# A helical minibinder against a DUF38 domain-containing protein

The target was a DUF38 domain-containing protein from Caenorhabditis bovis, possibly a single domain of it: MCFRVIHIFECSTVFNQVNDHLDTVLGFTDILREVYSYEELRIPIEMLETAEEFLDSCLDETNRYIFFMKLLNAERLVYGVEKIYHDTYEIEEPVFI

The starting design was an 81-residue minibinder with four helices: SEEEEKALKILKKGLEIGLKKYLANPSYSHSDFFLDLARAYSNEEVERVIEVLEKRRGGRKHIRKFIDEGKKAFEEYKKSQ

Predicted complex (target, then binder):
């Protein structure tokens, strides 16, 4: 089995996982905007927009290192938004798995 | 409107709890959020929340997905009652 075939399947799986993570946080953020102002959510919104840009740029990326760097950057931005929400709402960190 | 404002207050209360749950457990979904609303509020109140969300955010892809998943979960909840 050639490396490129395995790589393609792995890239698609990781891409879908990061995209699903982004979609979940976007959904909560979009609903938060109904009850909180743009000024209160500006930084999270801009971070999520940047994450979307990284994921969109993956669609035609053929270099595997650049592809995964884009996925990593997007995922780090999504986790950064979660951290902001955690700090804003004083939520305890996850204690399991 | 007054009905819309009441629905937004329910949504805000639900979000304060639901966001904390999501941050504690990333497996907590949009569907779980609406099920929590359905357990805490009357069917009529949850229907109002969904209607307000549809009215105000009909064009945005991610809020539509959120609402569609929530509606499906809520309809299944009502059938199980």
């Amino acid at each position: 089995m050639c490396f490129r075939v395995i790589h393609i399947f792995e890239c698609s799986t990781v891409f879908n996982q990061v995209n699903d993570h982004l979609d979940t946080v976007l959904g909560f953020t979009d609903i938060l905007r109904e009850v909180y102002s743009y000024e209160e959510l500006r930084i999270p919104i801009e971070m999520l927009e940047t994450a979307e840009e990284f994921l969109d740029s993956c669609l035609d990326e053929t270099n595997r290192y650049i592809f995964f760097m884009k996925l990593l950057n997007a995922e780090r931005l999504v986790y950064g938004v979660e951290k902001i929400y955690h700090d804003t709402y004083e939520i305890e960190e996850p204690v399991f798995i | 409107s007054e009905e819309e404002e009441k629905a937004l207050k329910i949504l805000k209360k639900g979000l304060e709890i639901g966001l904390k749950k999501y941050l504690a457990n990333p497996s907590y979904s949009h569907s779980d959020f609406f099920l929590d609303l359905a357990r805490a509020y009357s069917n009529e109140e949850v229907e109002r929340v969904i209607e307000v969300l549809e009215k105000r955010r009909g064009g945005r892809k991610h809020i539509r997905k959120f609402i569609d998943e929530g509606k499906k979960a809520f309809e299944e909840y009502k059938k199980s009652q």

The site was mostly helical, running from target H21 to Y36, with E82, Y85, H86 and Y89 alongside. It offered a nonpolar stripe of F28, I31, L32 and V35, edged by the acids D23, D30 and E34. Binder helix 1 lay along the stripe, helix 2 reached target T24, and helices 3 and 4 approached the acidic edge. All structures, and all judgments of whether a substitution helped binding, were computed rather than measured.

## The edge at target D30 and E34

The first candidate, R57->S, replaced a helix 3 arginine that had no lasting contact with the target. Predicted engagement of the target intensified, and this became the current lead. The serine made no lasting contact either, while binder R60 moved near the like-charged target R33 and binder R56 lay less closely against target E34. These contacts did not explain the gain, though removing a long, unpartnered side chain may have eased crowding.

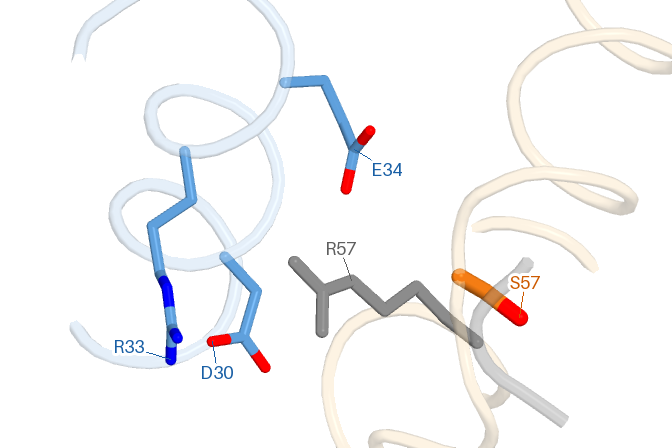
R57->S near target D30, R33 and E34, with the old side chain in gray, the new one in orange and target residues in blue. Throughout, dashed lines are the polar contacts of just the one model drawn; a bond that most other predictions lack is treated as absent in the text.

I63->A shortened a helix 4 residue that touched target D30, I31 and E34 and made a backbone hydrogen bond to D30. Scoring placed it above the current lead, and it was carried forward. Alanine kept only the D30 interactions, but binder S57 now hydrogen-bonded to target E34, and binder H30 rested against target T24. The smaller side chain probably let the neighboring helices settle closer.

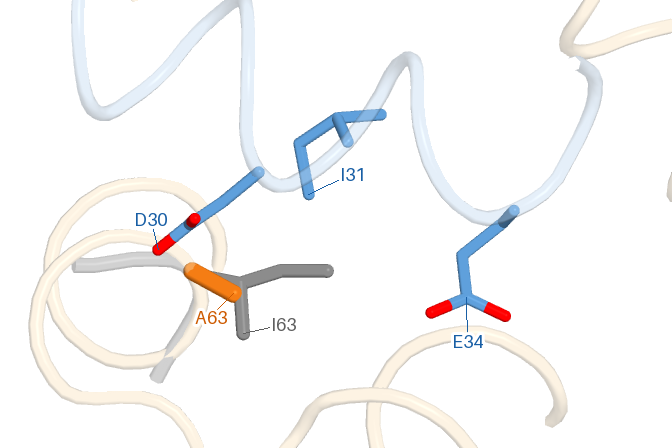
I63->A beside target D30, I31 and E34.

## The periphery and the nonpolar stripe

Y28->R changed a loop tyrosine that leaned on target F28. Upon this substitution, the complex was predicted to form much less readily. Arginine found no stable partner, and binder H62 slipped off target D23. A flexible, charged side chain was presumably a poor replacement for a ring beside phenylalanine.

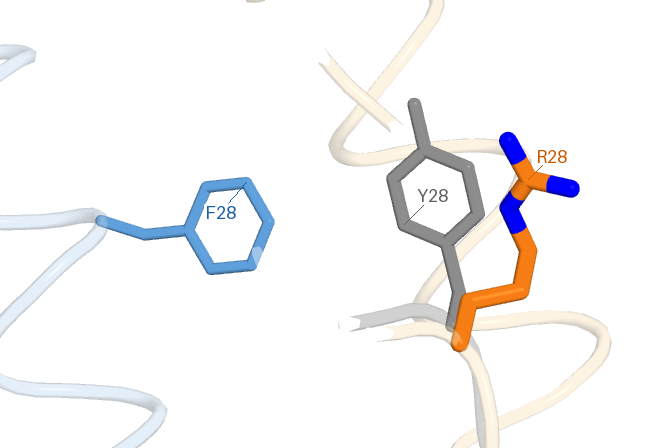
Binder Y28->R beside target F28.

E4->L altered a glutamate early in helix 1, clear of the target. Modelled engagement persisted essentially unchanged, so the current lead stood. Leucine also touched nothing, as expected this far from the site.

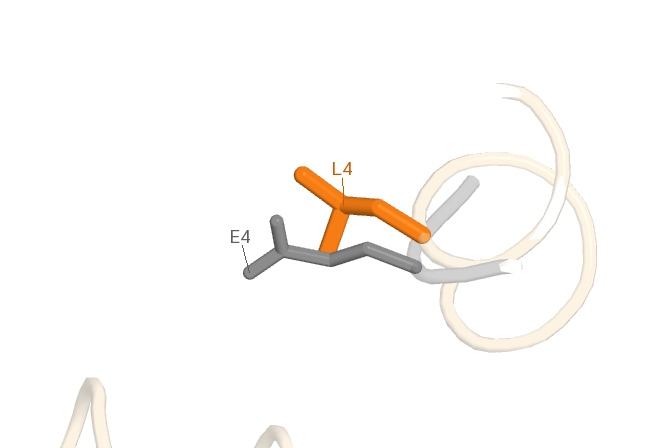
E4->L, with no target residue close enough to be drawn.

L53->Y enlarged a helix 3 leucine that sat against target I31. The calculation placed it far below the current lead. Tyrosine reached target D30 and E34 as well as I31, and binder F33 and R60 gained interactions, but binder L11 lost target V35 and binder S57 drew back from target E34. The larger, polar-tipped side chain apparently disturbed the fit around it.

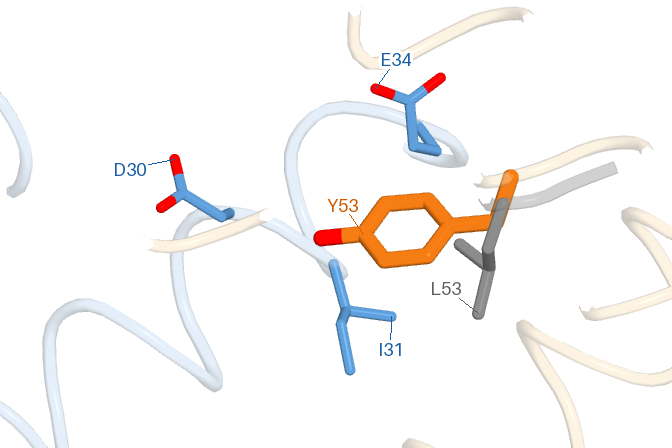
L53->Y among target D30, I31 and E34.

F66->W changed the helix 4 ring that covered target G27, F28 and I31. The complex was predicted to form less readily. Tryptophan kept all those partners, but binder H30 lost its hydrogen bond to the target T24 backbone and its contacts with T24 and F28. Glycine leaves a shallow hollow on a helix, and this one seemed to fit phenylalanine without room to spare.

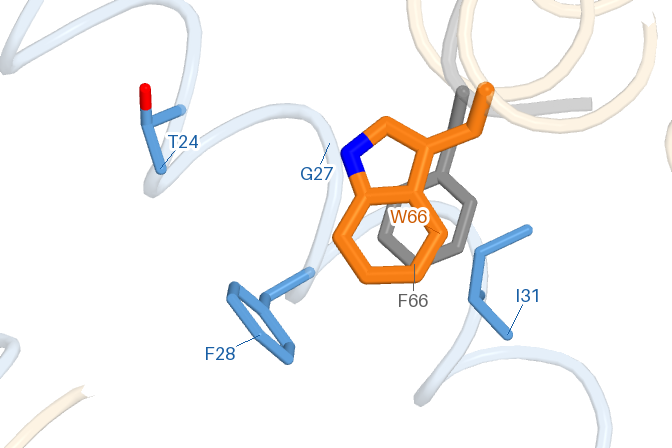
F66->W against target T24, G27, F28 and I31.

## The flanks of the site

K12->Y replaced a helix 1 lysine lying across target V35 and Y36. Predicted engagement waned sharply. Tyrosine kept V35 but not Y36, and the hydrogen bond from binder E16 to target Y36 disappeared. The rigid ring probably could not follow the path of lysine's slender chain.

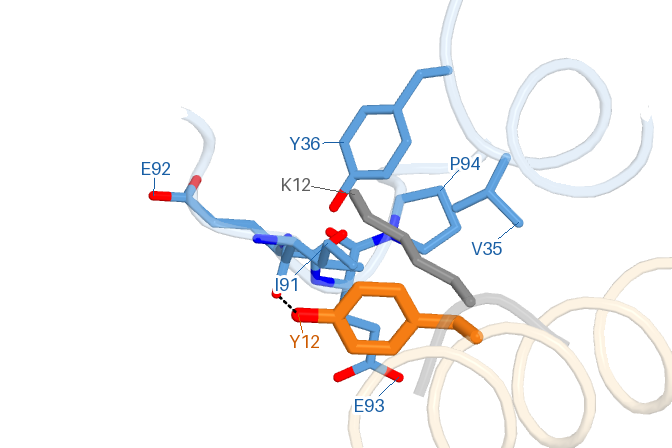
K12->Y near target V35, Y36 and I91 through P94.

S57->P changed the serine that now touched and hydrogen-bonded to target E34. Scoring put it far beneath the current lead. Proline made no lasting contact, and binder H62 lost a backbone hydrogen bond to target D30, although binder R56 moved against target E34. Proline lacks both a hydroxyl and an amide hydrogen, and it likely distorted the end of helix 3.

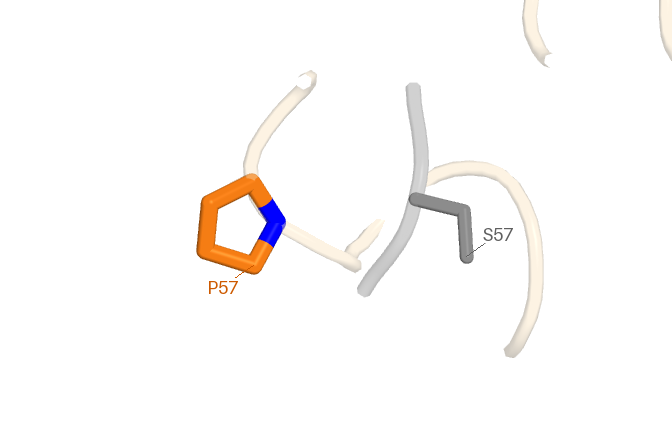
S57->P, with the old binder laid onto the new pose and no target residue close enough to be drawn.

L23->E put an acid in place of the helix 1 leucine nestled against target E82, Y85 and H86. The complex was predicted to form far less readily. No reliable binding arrangement emerged, so new contacts could not be read. Burying a carboxylate next to target E82 would plausibly incur both repulsion and the cost of shedding water.

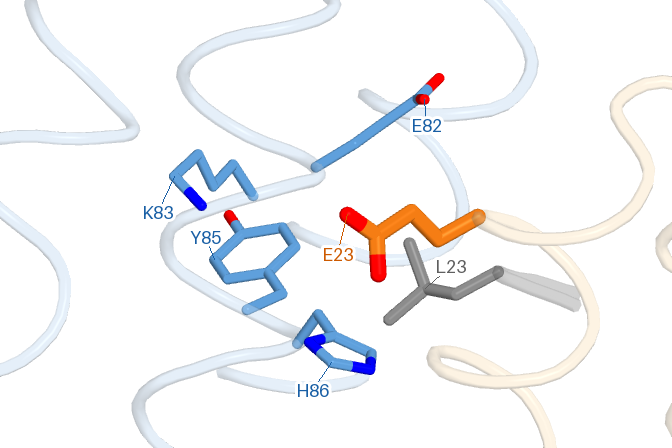
Binder L23->E near target E82, K83, Y85 and H86.

K61->E reversed the charge of a helix 4 residue that only grazed target D30. Computed engagement stayed about the same, and the substitution was not kept. Glutamate had no persistent partner, suggesting an exposed, tolerant position. Binder E16 lost its hydrogen bond to target Y36 here too, so that bond alone seemed dispensable.

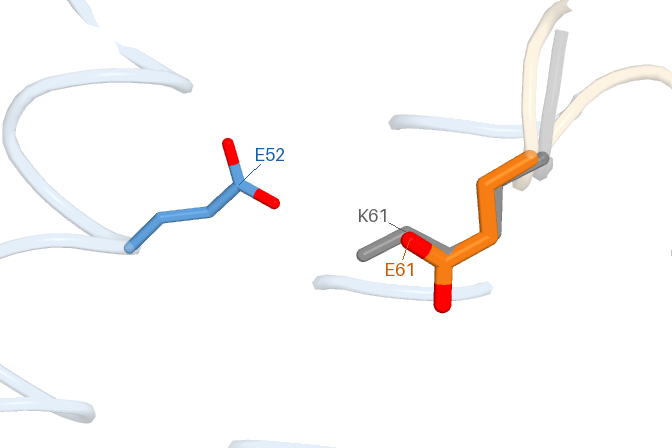
K61->E with target E52.

R56->F replaced the helix 3 arginine that formed a salt bridge with target E34. The prediction placed it below the current lead. Phenylalanine merely brushed E34, and a salt bridge between binder K65 and target D23 also went. A nonpolar ring evidently offered little to this acidic edge.

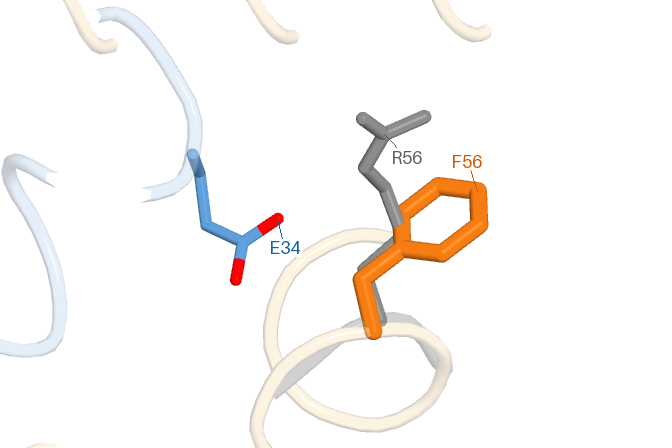
R56->F beside target E34.

K12->V tried a short, branched residue where lysine spanned target V35 and Y36. The modelled complex formed much less readily. Valine reached only V35, and binder E16, S57 and H62 lost interactions with target Y36, E34 and D23, respectively. A new hydrogen bond from binder Y22 to target H21 did not compensate. Like tyrosine, valine seemed unable to reproduce lysine's reach to Y36.

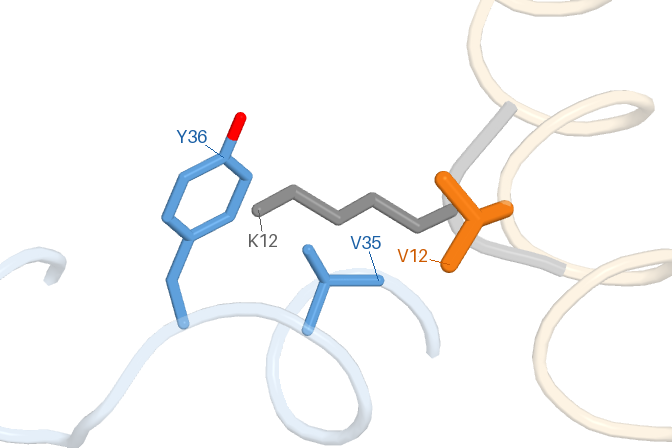
K12->V near target V35 and Y36.

## Around target T24 and I31

I67->M changed a helix 4 isoleucine in marginal contact with target I31. Predicted engagement weakened. Methionine did not stay in touch with the target. So small a contact change explained little, and the isoleucine may have mattered more for the binder's own packing.

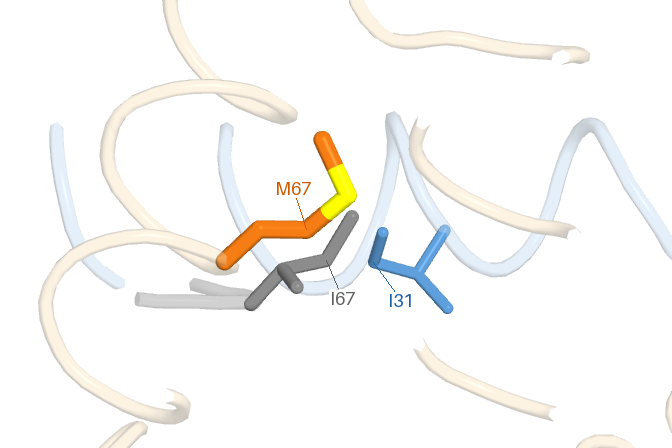
I67->M near target I31.

H30->Y replaced the helix 2 histidine that touched target T24 and F28 and hydrogen-bonded to the T24 backbone. Scoring placed it above the current lead, which it replaced. Tyrosine retained those interactions and added a hydrogen bond to the target D23 backbone, while binder R60 gained a salt bridge to target D30. Some contacts were lost, including binder Y28 with target F28. The longer ring probably brought its hydroxyl within reach of more backbone while still covering the nonpolar surface.

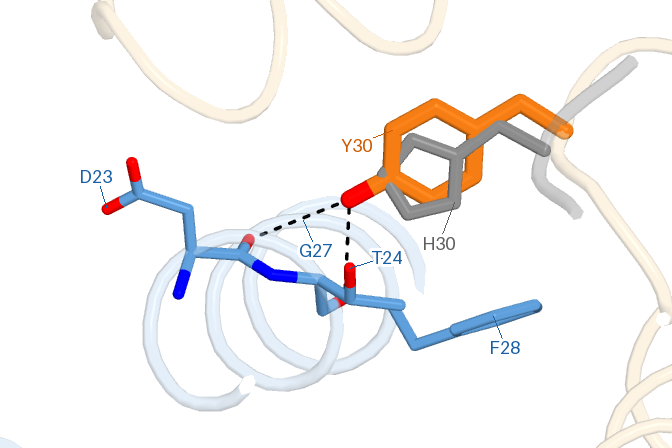
Binder H30->Y against target D23, T24, G27 and F28.

L53->R put a long cation in place of the leucine against target I31. The complex was predicted to form far less readily. Arginine made salt bridges to target D30 and E34 but abandoned I31, and binder L11, K12 and E16 lost their interactions with target V35 and Y36, despite some new contacts elsewhere. As with tyrosine, reaching the acids apparently came at the expense of the fit along helix 1.

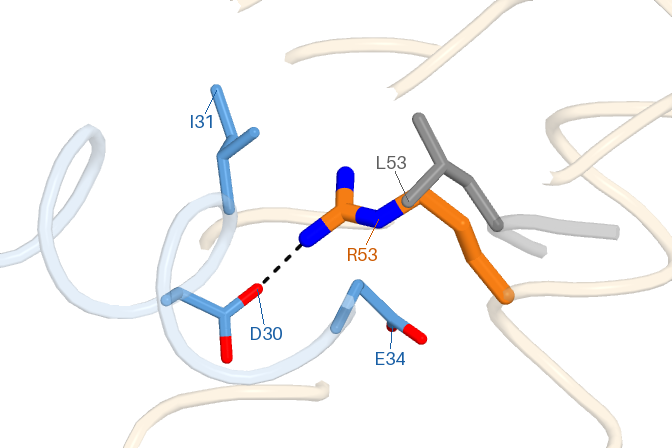
L53->R among target D30, I31 and E34.

## Along binder helix 1

K12->E reversed the charge of the lysine over target V35 and Y36. Modelled engagement waned. Glutamate kept only V35, and binder E16 again lost its bond to target Y36. Every replacement here had given up Y36, and the acid was less damaging than tyrosine or valine, which pointed to length and flexibility more than charge alone.

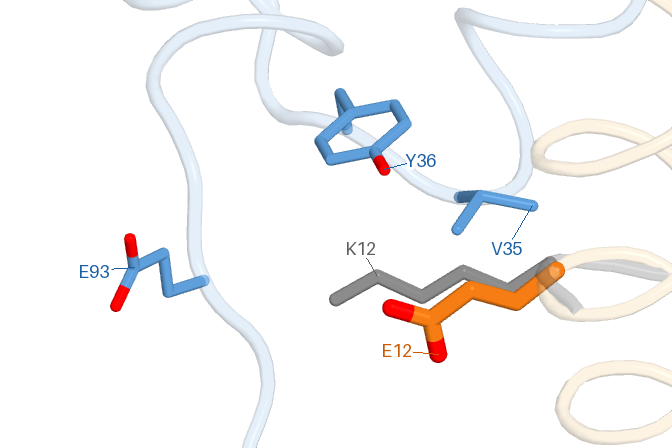
K12->E near target V35, Y36 and E93.

L11->T shortened a leucine touching target I31 and V35. Scoring left it about level with the current lead, and it was not adopted. Threonine held V35 alone, and the hydrogen bonds from binder E16 and S57 to the target lapsed. The contacts did not explain this tolerance, though other binder residues may have covered I31 well enough.

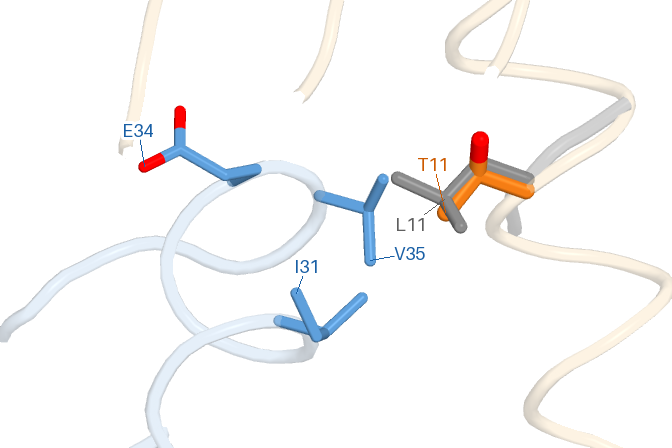
L11->T beside target I31, E34 and V35.

L8->E placed an acid where leucine rested on target V35. The complex was predicted to form less readily. Glutamate only skimmed V35, binder L19 lost target L32, and binder R56 lost its salt bridge to target E34. Trading nonpolar cover for a negative charge near E34 was the likely cost.

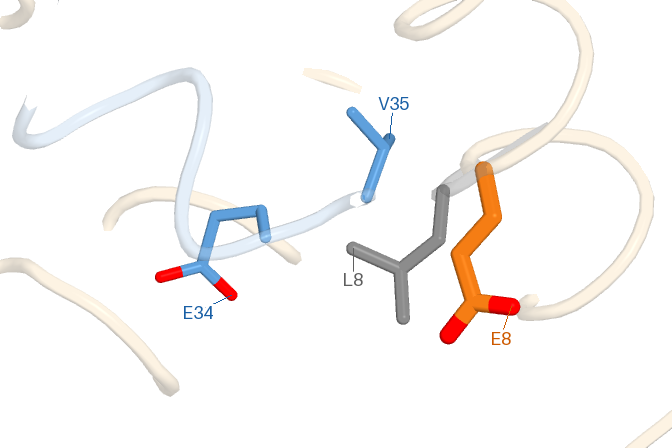
L8->E near target E34 and V35.

Y22->W replaced a tyrosine that touched target T24 and F28 and hydrogen-bonded to target E82. Predicted engagement fell steeply. Tryptophan contacted target T24, V25, F28 and E82 but made no hydrogen bond to E82, and binder E16 lost its bond to target Y36. Extra surface apparently could not replace a well-placed hydroxyl on a smaller ring.

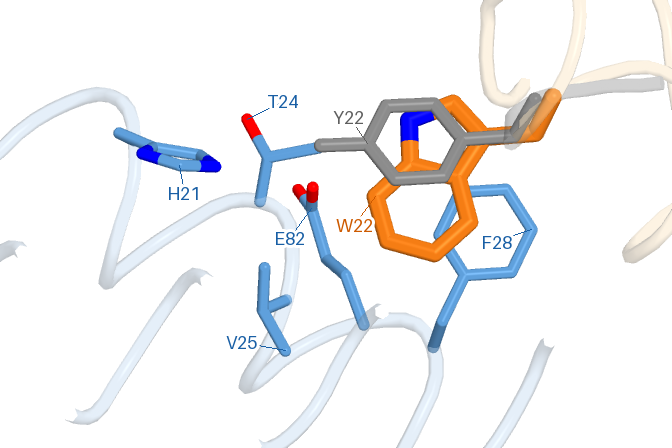
Y22->W among target H21, T24, V25, F28 and E82.

## The complex as a whole

The best design carried R57->S + I63->A + H30->Y. Its modelled interface was confident, and it was predicted to bind far better than the starting design.

Its sequence was: SEEEEKALKILKKGLEIGLKKYLANPSYSYSDFFLDLARAYSNEEVERVIEVLEKRSGGRKHARKFIDEGKKAFEEYKKSQ

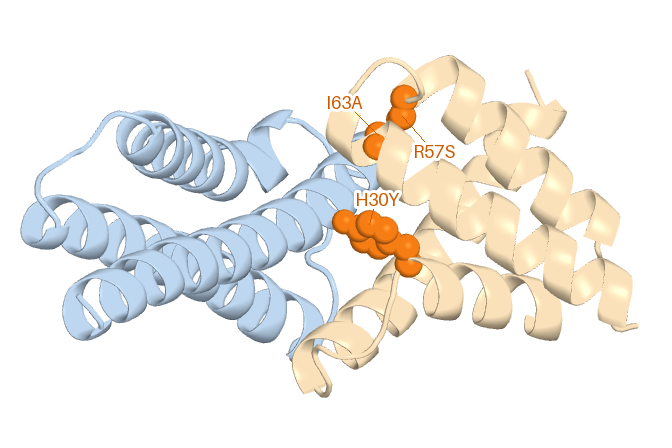
The whole final complex, with the target in pale blue, the binder in pale orange and the side chains that differ from the start as orange spheres.

The predictions favored closely fitted nonpolar cover on the target's stripe: binder L8 against V35, L53 against I31, and F66 over G27 and F28. Binder L15 and L19 also lay on the stripe but were never varied. Elsewhere, the models preferred leucine at binder 23 against target Y85 and H86, lysine at binder 12 to reach target Y36, and isoleucine at binder 67. Tyrosines suited the region around target T24 and F28, with binder Y22 bonding to target E82, binder Y30 bonding to the target backbone, and binder Y28 preferred over arginine. At the acidic edge, the predictions favored arginine at binder 56 to pair with target E34, serine at 57 and alanine at 63.

Binder positions 4, 11 and 61 tolerated the substitutions tried. The predictions argued against larger rings at 22, 53 and 66, charges replacing the leucines at 8, 23 and 53, and proline at 57. Added contacts, even salt bridges, were not favored when they came with a poorer fit along the nonpolar stripe.